The target was a sulfotransferase from Brassica.

Target sequence: MDTPQQQQDRISPEAKWWVDGQRIRHKGFWFRPEFITASEAIRAHYTPLPSDIILASFPKTGTTWLKALTSSILRHSSTIHDNHDHLDNLNPHEVVPFLEIELFGENASKDITKISCPRVFNTHLPLSFLPDTVTTSGSKLIYITRHPADTFVSLWHLYKNKFGTEITIRQAFDDFCKGLVPAGPYFDHVLEFWDARDRDRVLFLTYEDLKEKPEENVKRIADFLGCKTTVEKVVKECSFENMKNTSKEREGVHWSGTKYDMFFRKGVVGDWKNHLTQEMMKELENIADLKWSESGLDLSVFNNNAS

Starting minibinder sequence: MKEAFEKVMEVVRKRIKNPENYSKFEIEDAKFALKEGKKLEKKGDYFVGKFFILETLGDEDVMFDVVKL

A model of the two together, with the target as the first chain:
């Protein structure tokens, strides 16, 4: 038996700039073997509660910011906590565990039955790796994404620094376009959640909208969660400047030969122009056209005029 | 809030103490995260400090290390 039907999704090509272990293709997506095992445990054993909140994202698309925003909304909510946040169990919302790492991963450190409701979880898994009940059980799913050019640039800097590889930006870009990146393909990942957005339990957000209109989008999140919250406190607490927490450190936050402060401090829309050619951008546009055209999704979703 | 921040700070310190397991850039990032994390700790900004470290070092990779503490 050289290729069982179910094993074809587990073909293990080695991505050249991902040297810390093999990635395996499972159901069309590239993950470490331990995440695939965790996803099988999640599908078998995770039973969403109606109060559960799942924060989903592709890597480097605003995950940490969404975690912070959601935690802050819940901590400042008069609907959920009746302003007893200094006396309530708010600490579970300060720790947004990964489903595939802390809860169902090989070295799981948290018992899901011990987490106070509402439970807040994070995942980089595509929707097809989650139980079908995530969208039918009353639980709420918030998806954040980011323009693919800026997502690629962020991924490339992270992994180039992590592995010290001599891969060129062109070679890394080609792998991104082929979907040979962690959690890739990017376009397929986004599409799964885009197609689910009409089910009333999936909120689809972009990094660009949050950055341009933070108060409006914090209110969108709070309304989606059924929370009354102090939007101004949430925005201030989770502001890009406060997340860096350095008035002078904005100028001193420069990581190893990259413009990390652009990604963390401000998240400038269109930063890809400092790194990608027009031809590379056209390649991304062509992939988006090919993969997204029948779903009504296109790159204009990242323009800051949605509302 | 403080407990979660202290766990991510312990991951940062372990990386610095075991530099043979990481690239020089990862160690430079860890040293930067330690320096800035200590400033945030001094201000009592544990919420901001935790998410700053996760953003700086990669939340997935940090949480892998946290579960092994």
């Amino acid at each position: 038996m050289d290729t069982p039907q179910q094993q074809q999704d587990r073909i293990s090509p080695e991505a050249k700039w991902w040297v810390d272990g093999q990635r395996i293709r499972h159901k069309g997506f590239w993950f470490r073997p331990e995440f695939i095992t965790a996803s099988e445990a999640i599908r078998a054993h995770y039973t969403p509660l109606p109060s559960d909140i799942i924060l989903a994202s592709f890597p480097k698309t605003g995950t940490t910011w969404l975690k912070a925003l959601t935690s802050s909304i819940l901590r400042h909510s008069s609907t959920i906590h009746d302003n007893h946040d200094h006396l309530d169990n708010l600490n579970p919302h300060e720790v947004v565990p990964f489903l595939e790492i802390e809860l169902f991963g090989e070295n799981a450190s948290k018992d899901i039955t011990k987490i106070s409701c509402p439970r807040v979880f994070n995942t980089h898994l595509p929707l097809s790796f989650l139980p079908d009940t995530v969208t039918t059980s009353g639980s709420k799913l918030i998806y954040i994404t980011r323009h693919p050019a800026d997502t690629f640039v962020s991924l490339w800097h992270l992994y180039k620094n992590k592995f010290g590889t001599e891969i060129t930006i062109r070679q890394a870009f080609d792998d991104f376009c082929k979907g040979l990146v962690p959690a890739g393909p990017y376009f397929d990942h986004v599409l799964e959640f885009w197609d689910a957005r009409d089910r009333d339990r999936v909120l689809f957000l972009t990094y660009e909208d949050l950055k341009e209109k933070p108060e409006e989008n914090v209110k969108r999140i709070a309304d989606f969660l059924g929370c009354k919250t102090t939007v101004e406190k949430v925005v201030k607490e989770c502001s890009f400047e406060n997340m860096k927490n350095t008035s002078k450190e904005r100028e001193g936050v420069h990581w190893s030969g990259t413009k990390y402060d652009m990604f963390f401090r401000k998240g400038v829309v269109g930063d890809w122009k400092n790194h990608l050619t027009q031809e590379m951008m056209k390649e991304l546009e062509n992939i988006a056209d090919l993969k997204w055209s029948e779903s009504g999704l296109d790159l204009s979703v990242f323009n800051n005029n949605a509302s | 809030m403080k407990e979660a921040f202290e766990k991510v700070m312990e991951v940062v310190r372990k990386r610095i103490k075991n530099p043979e397991n990481y690239s020089k850039f990862e160690i430079e990032d860890a040293k930067f995260a330690l320096k800035e994390g200590k400033k945030l700790e001094k201000k009592g900004d544990y919420f901001v400090g935790k998410f700053f470290i996760l953003e700086t070092l990669g939340d997935e990779d940090v949480m892998f290390d946290v579960v092994k503490l």

All structures and binding effects described here were predicted computationally, not measured in a laboratory.

Predicted affinity for the F64M variant went up. In helix 4 of the binder, Phe64 had rested against the target's Arg32, Glu34 and Phe35, whereas Met64 lay against Phe35 and Ile101. The pose shifted, bringing binder Lys43 against the like-charged target Arg250. A flexible, nonpolar chain may have fitted this patch better than a rigid ring. The variant became the running best.

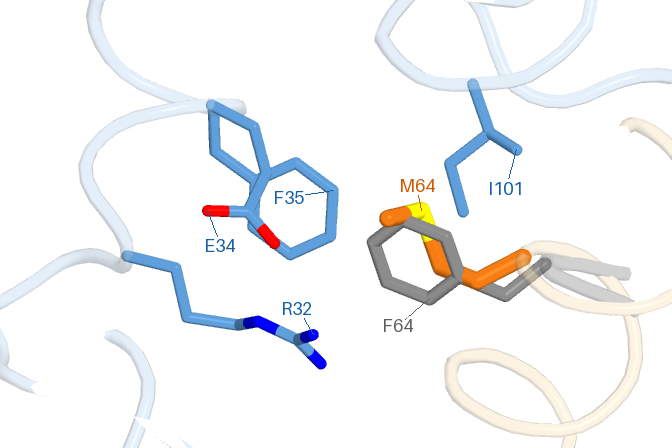
F64M, with the old side chain in gray, the new one in orange and target Arg32, Glu34, Phe35 and Ile101 in blue. Here and below, any dashes link polar atoms that lie close in one sampled model; the text counts only contacts that most of the models share.

When D29Q+T56W+D59Q+D61Y was present, the binder's predicted hold loosened greatly. Binder Asp59 had touched target Phe98, and binder Asp61 had formed a salt bridge with target Lys162, while Asp29 and Thr56 only grazed the target. The variant could not be placed reliably, so lost charge and tryptophan's bulk were only possible causes. It was dropped.

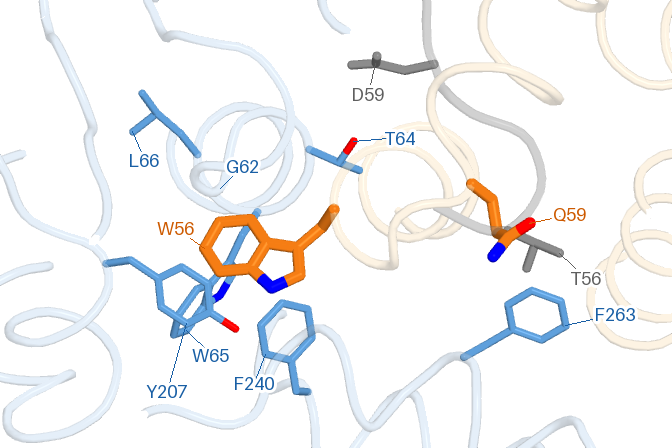
T56W and D59Q laid onto the earlier pose, with target residues including Thr64, Trp65 and Phe263.

With E26D+E36W+K43D+V67T, the computed affinity fell, and the running best stood. Binder Asp26 stayed against target Lys162 and added a backbone hydrogen bond to Asn161. However, binder position 36 lost its contact with target Trp255, position 43 with Thr246 and Arg250, and position 67 with Ser109. Together these losses probably outweighed the new bond and the removal of a like-charge pair.

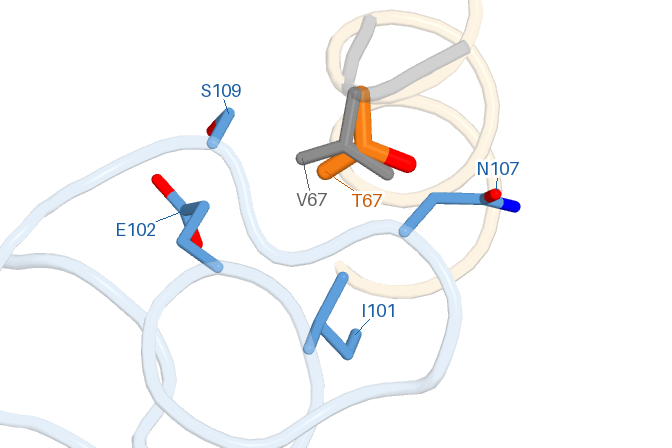
V67T with target Ile101, Glu102, Asn107 and Ser109.

Making M1L+F51Y+G58V+E60Y was predicted to compromise binding severely. In the running best, binder Phe51 met target Thr64 and binder Glu60 met target Phe35, while Met1 and Gly58 had only marginal contacts. A hydroxyl at position 51 or a branched side chain replacing the loop glycine could have been hard to accommodate, but no dependable complex emerged to show this. None of the substitutions was kept.

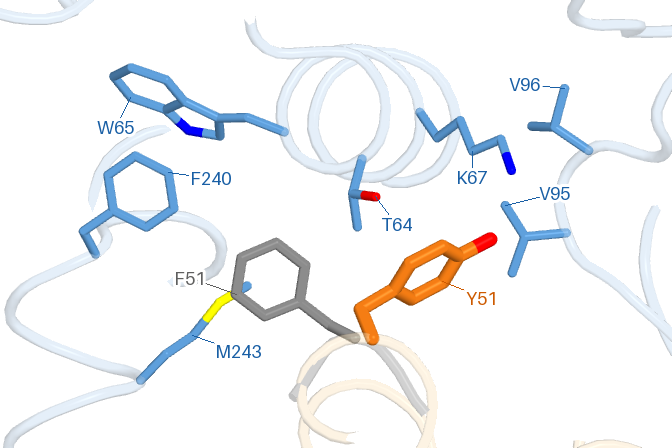
F51Y laid onto the earlier pose, with target residues including Thr64, Lys67 and Met243.

The F52L variant came out as likely to bind on par with the running best. In binder helix 3, Phe52 had no consistent partner, and Leu52 just brushed target Phe263. Binder Glu26 gained a salt bridge to target Lys162, while binder Lys43 and Val48 lost touch with target Arg250 and Met243, respectively. The ring appeared dispensable, but the running best was unchanged.

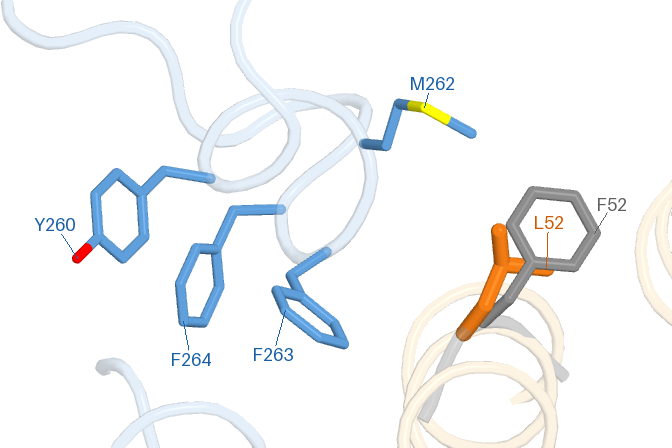
F52L with target Tyr260, Met262, Phe263 and Phe264.

The change F25E+G58D+D61S+M63Q gave a much looser predicted hold and was not adopted. It removed the binder's Phe25, which had leaned on target Asn161, its Asp61, which had paired with target Lys162, and its Met63, which had nestled among target Phe98, Ile101 and Glu102. Polar glutamine may have suited that largely nonpolar patch poorly, but the variant's placement was too uncertain to reveal new contacts.

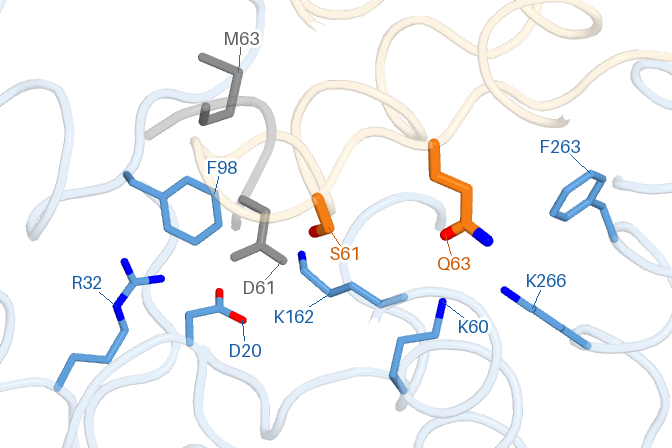
M63Q and D61S laid onto the earlier pose, with target residues including Asp20, Phe98 and Lys162.

Predicted affinity for the K14L+E60L+M63Y+V67A variant went down sharply. Binder Lys14 had made no lasting target contact, so suspicion fell on helix 4, where Glu60, Met63 and Val67 had covered a target surface including Phe35, Phe98 and Ile101. Enlarging one side chain while trimming another may have spoiled that fit. No trustworthy pose was found, and the variant was set aside.

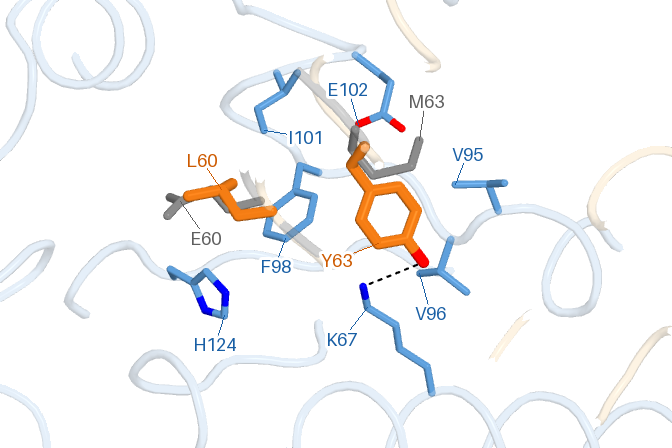
M63Y and E60L, with target residues including Phe98, Ile101 and Glu102.

When D65E was present, the binder's modelled grip held about steady. Neither aspartate nor the longer glutamate engaged the target consistently from this helix 4 position. Binder Lys43 lost its contact with target Arg250 at no apparent cost. The running best stayed in place.

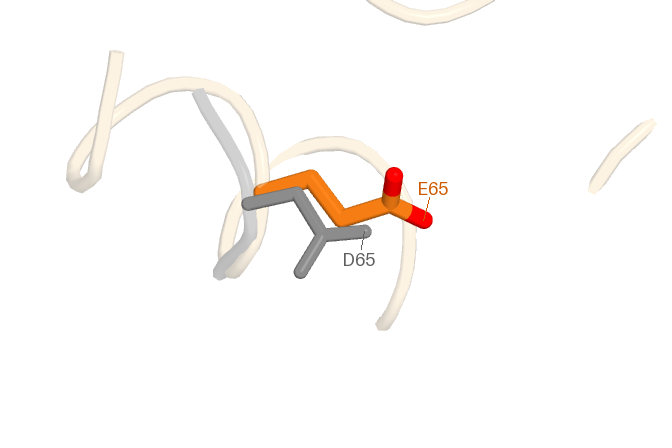
D65E, with no target residue near enough to be drawn.

With F25D+F52L+G58D+D65E, the predicted affinity rose. In the loop before binder helix 4, Gly58 had only skimmed target Leu158, whereas Asp58 settled against it and formed a salt bridge with target Lys60, which lost its bridge to binder Glu55. Binder Asp59 gained a hydrogen bond to target Thr64. Of the other new residues, Asp25 kept the contact with target Asn161, Leu52 grazed target Met243 and Ser247, and Glu65 had no regular partner.

Because F52L and D65E had each been neutral alone, the Asp58 salt bridge was a plausible explanation. G58D was not isolated, however, and had also been part of an earlier variant that fared much worse. All four substitutions joined F64M in the running best.

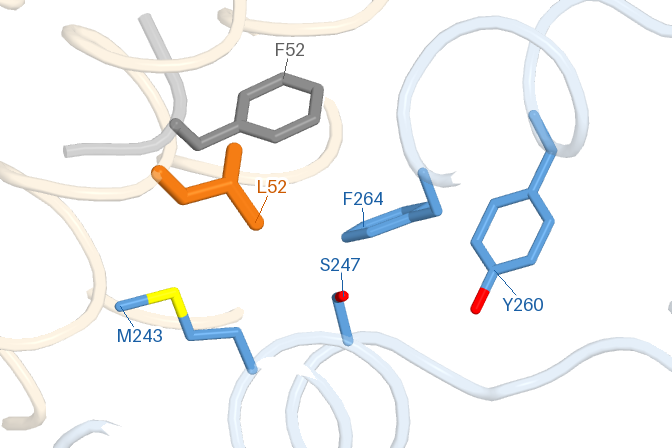
F52L with target Met243, Ser247, Tyr260 and Phe264.

Making M64Y was predicted to impair binding badly. Binder Tyr64 kept the contact with target Phe35 and added a hydrogen bond to Glu34, but lost methionine's contact with Ile101. Both aromatic residues tried here lacked that contact and fared worse than methionine, suggesting that spanning the two nonpolar target residues mattered more than a hydrogen bond. Met64 was retained.

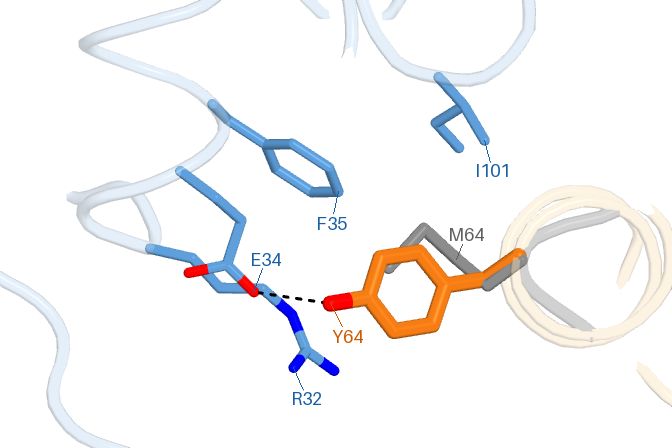
M64Y with target Arg32, Glu34, Phe35 and Ile101.

The F32Y variant was computed to bind about as tightly as the running best. In binder helix 2, Phe32 had lain against target Tyr260 and Phe263, and Tyr32 kept only the former. A salt bridge between binder Glu28 and target Lys259 also disappeared. The contacts did not explain why these losses were tolerated, and the substitution was not carried forward.

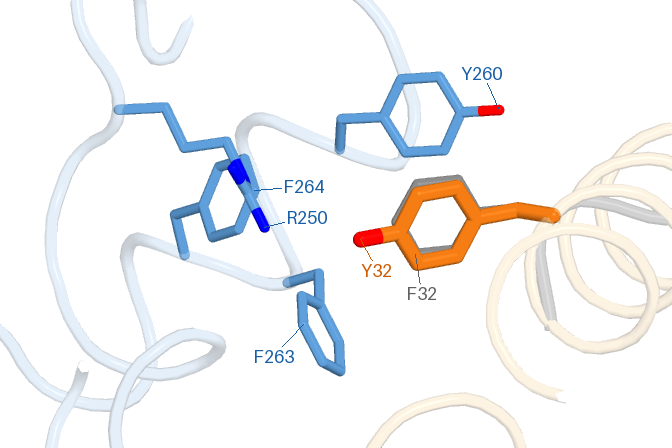
F32Y with target Arg250, Tyr260, Phe263 and Phe264.

The change K50Y gave a tighter predicted hold. In binder helix 3, Lys50 had made only glancing contact with target Glu94 and Val95, whereas Tyr50 sat against Val95. A broad ring probably covered the nonpolar valine better than a charged, mobile chain. Although the bridge from binder Glu28 to target Lys259 was lost here too, this variant became the running best.

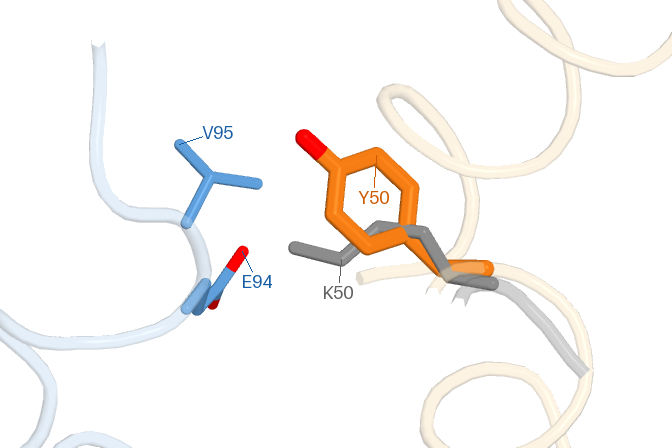
K50Y with target Glu94 and Val95.

Predicted affinity for the A4V variant stayed about the same. In binder helix 1, Val4 made fuller contact with target Val95 than alanine had, and binder Phe32 picked up target Lys259. With binder Tyr50 already against that valine, there was perhaps little to gain by covering it further. Ala4 remained.

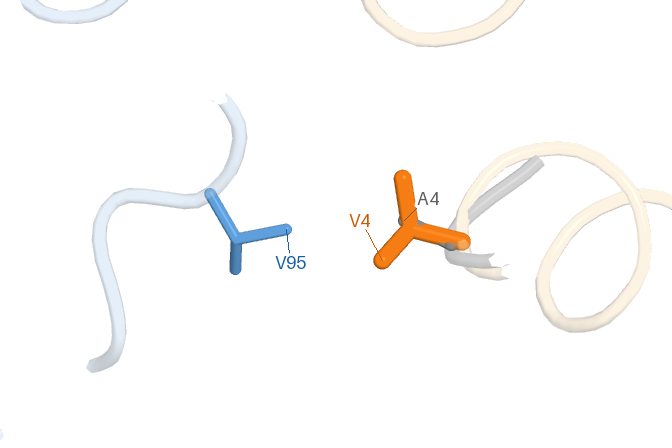
A4V with target Val95.

When V67Y was present, the binder's expected hold loosened markedly. Near the end of binder helix 4, Val67 had fitted among target Ile101, Glu102, Asn107 and Ser109. Tyr67 lost Glu102 and Ser109 but hydrogen-bonded to the target backbone from Gly105 to Ala108. Elsewhere, binder Lys39 and Leu40 gained contacts with target Glu249 and Thr246, while binder Met1 left target Val95. The new contacts apparently could not replace the fit of a compact side chain, and Val67 was kept.

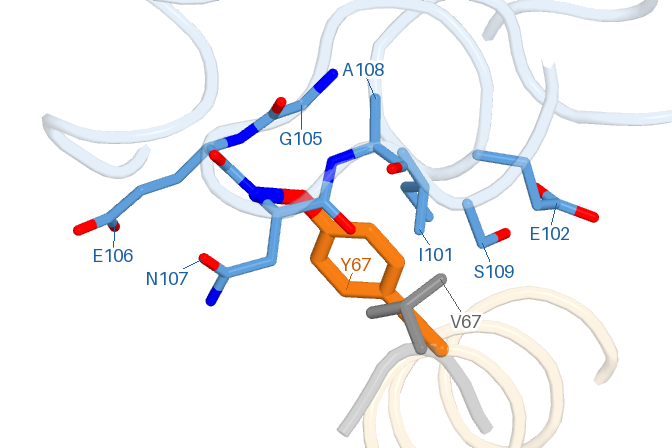
V67Y with target Ile101, Glu102 and Gly105 through Ser109.

With L54F+E55P+D59A+E60Q, the computed affinity fell steeply. Binder Leu54 and Glu55 had touched the target only lightly, and Glu60 had met target Phe35. Binder Asp59 had been more involved, hydrogen-bonding to target Thr64, pairing with Lys67 and resting on Phe98. Alanine could not supply those polar interactions, and proline may have distorted helix 3, but no reliable pose was available to check either idea. The variant was discarded.

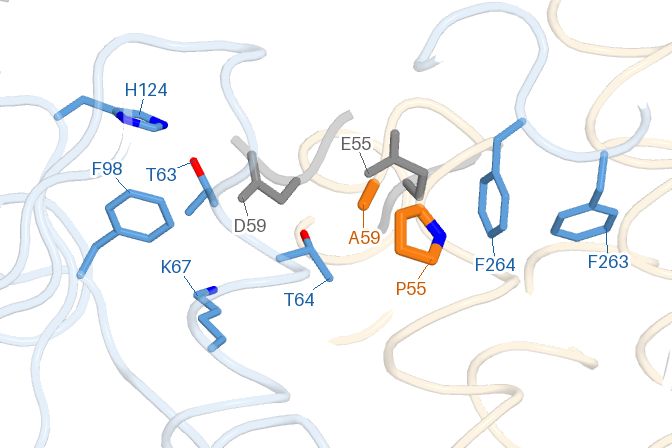
D59A and E55P, with target residues including Thr64, Lys67, Phe98 and Phe263.

The best design overall carried F25D+K50Y+F52L+G58D+F64M+D65E. It was predicted to bind far better than the starting design, with a confidently modelled interface.

Final sequence: MKEAFEKVMEVVRKRIKNPENYSKDEIEDAKFALKEGKKLEKKGDYFVGYFLILETLDDEDVMMEVVKL

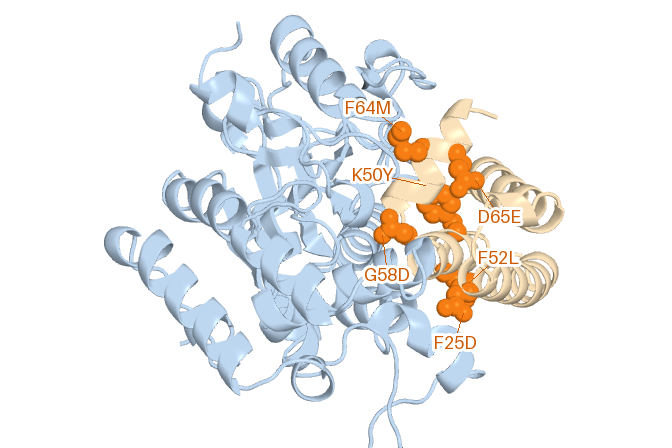
The final complex, with the target in pale blue, the binder in pale orange and side chains that differ from the start as orange spheres.

The predictions favored an interface carried mainly by binder helices 3 and 4. The clearest preferences were for flexible, nonpolar Met64 across target Phe35 and Ile101, aromatic Tyr50 against target Val95, and compact Val67 beside target Ile101 and Ser109. Binder Phe47 and Phe51 supplied nonpolar contact around target Ala68, as Met63 did at target Phe98, though none was tested alone. Acidic binder residues Asp58, Asp59 and Asp61 matched target Lys60, Lys67 and Lys162, respectively, with support only from modelled contacts and combined substitutions. The predictions disfavored tyrosine at binder positions 64 and 67, even with added hydrogen bonds, and every combination that replaced the binder's Asp59, Glu60, Asp61 or Met63.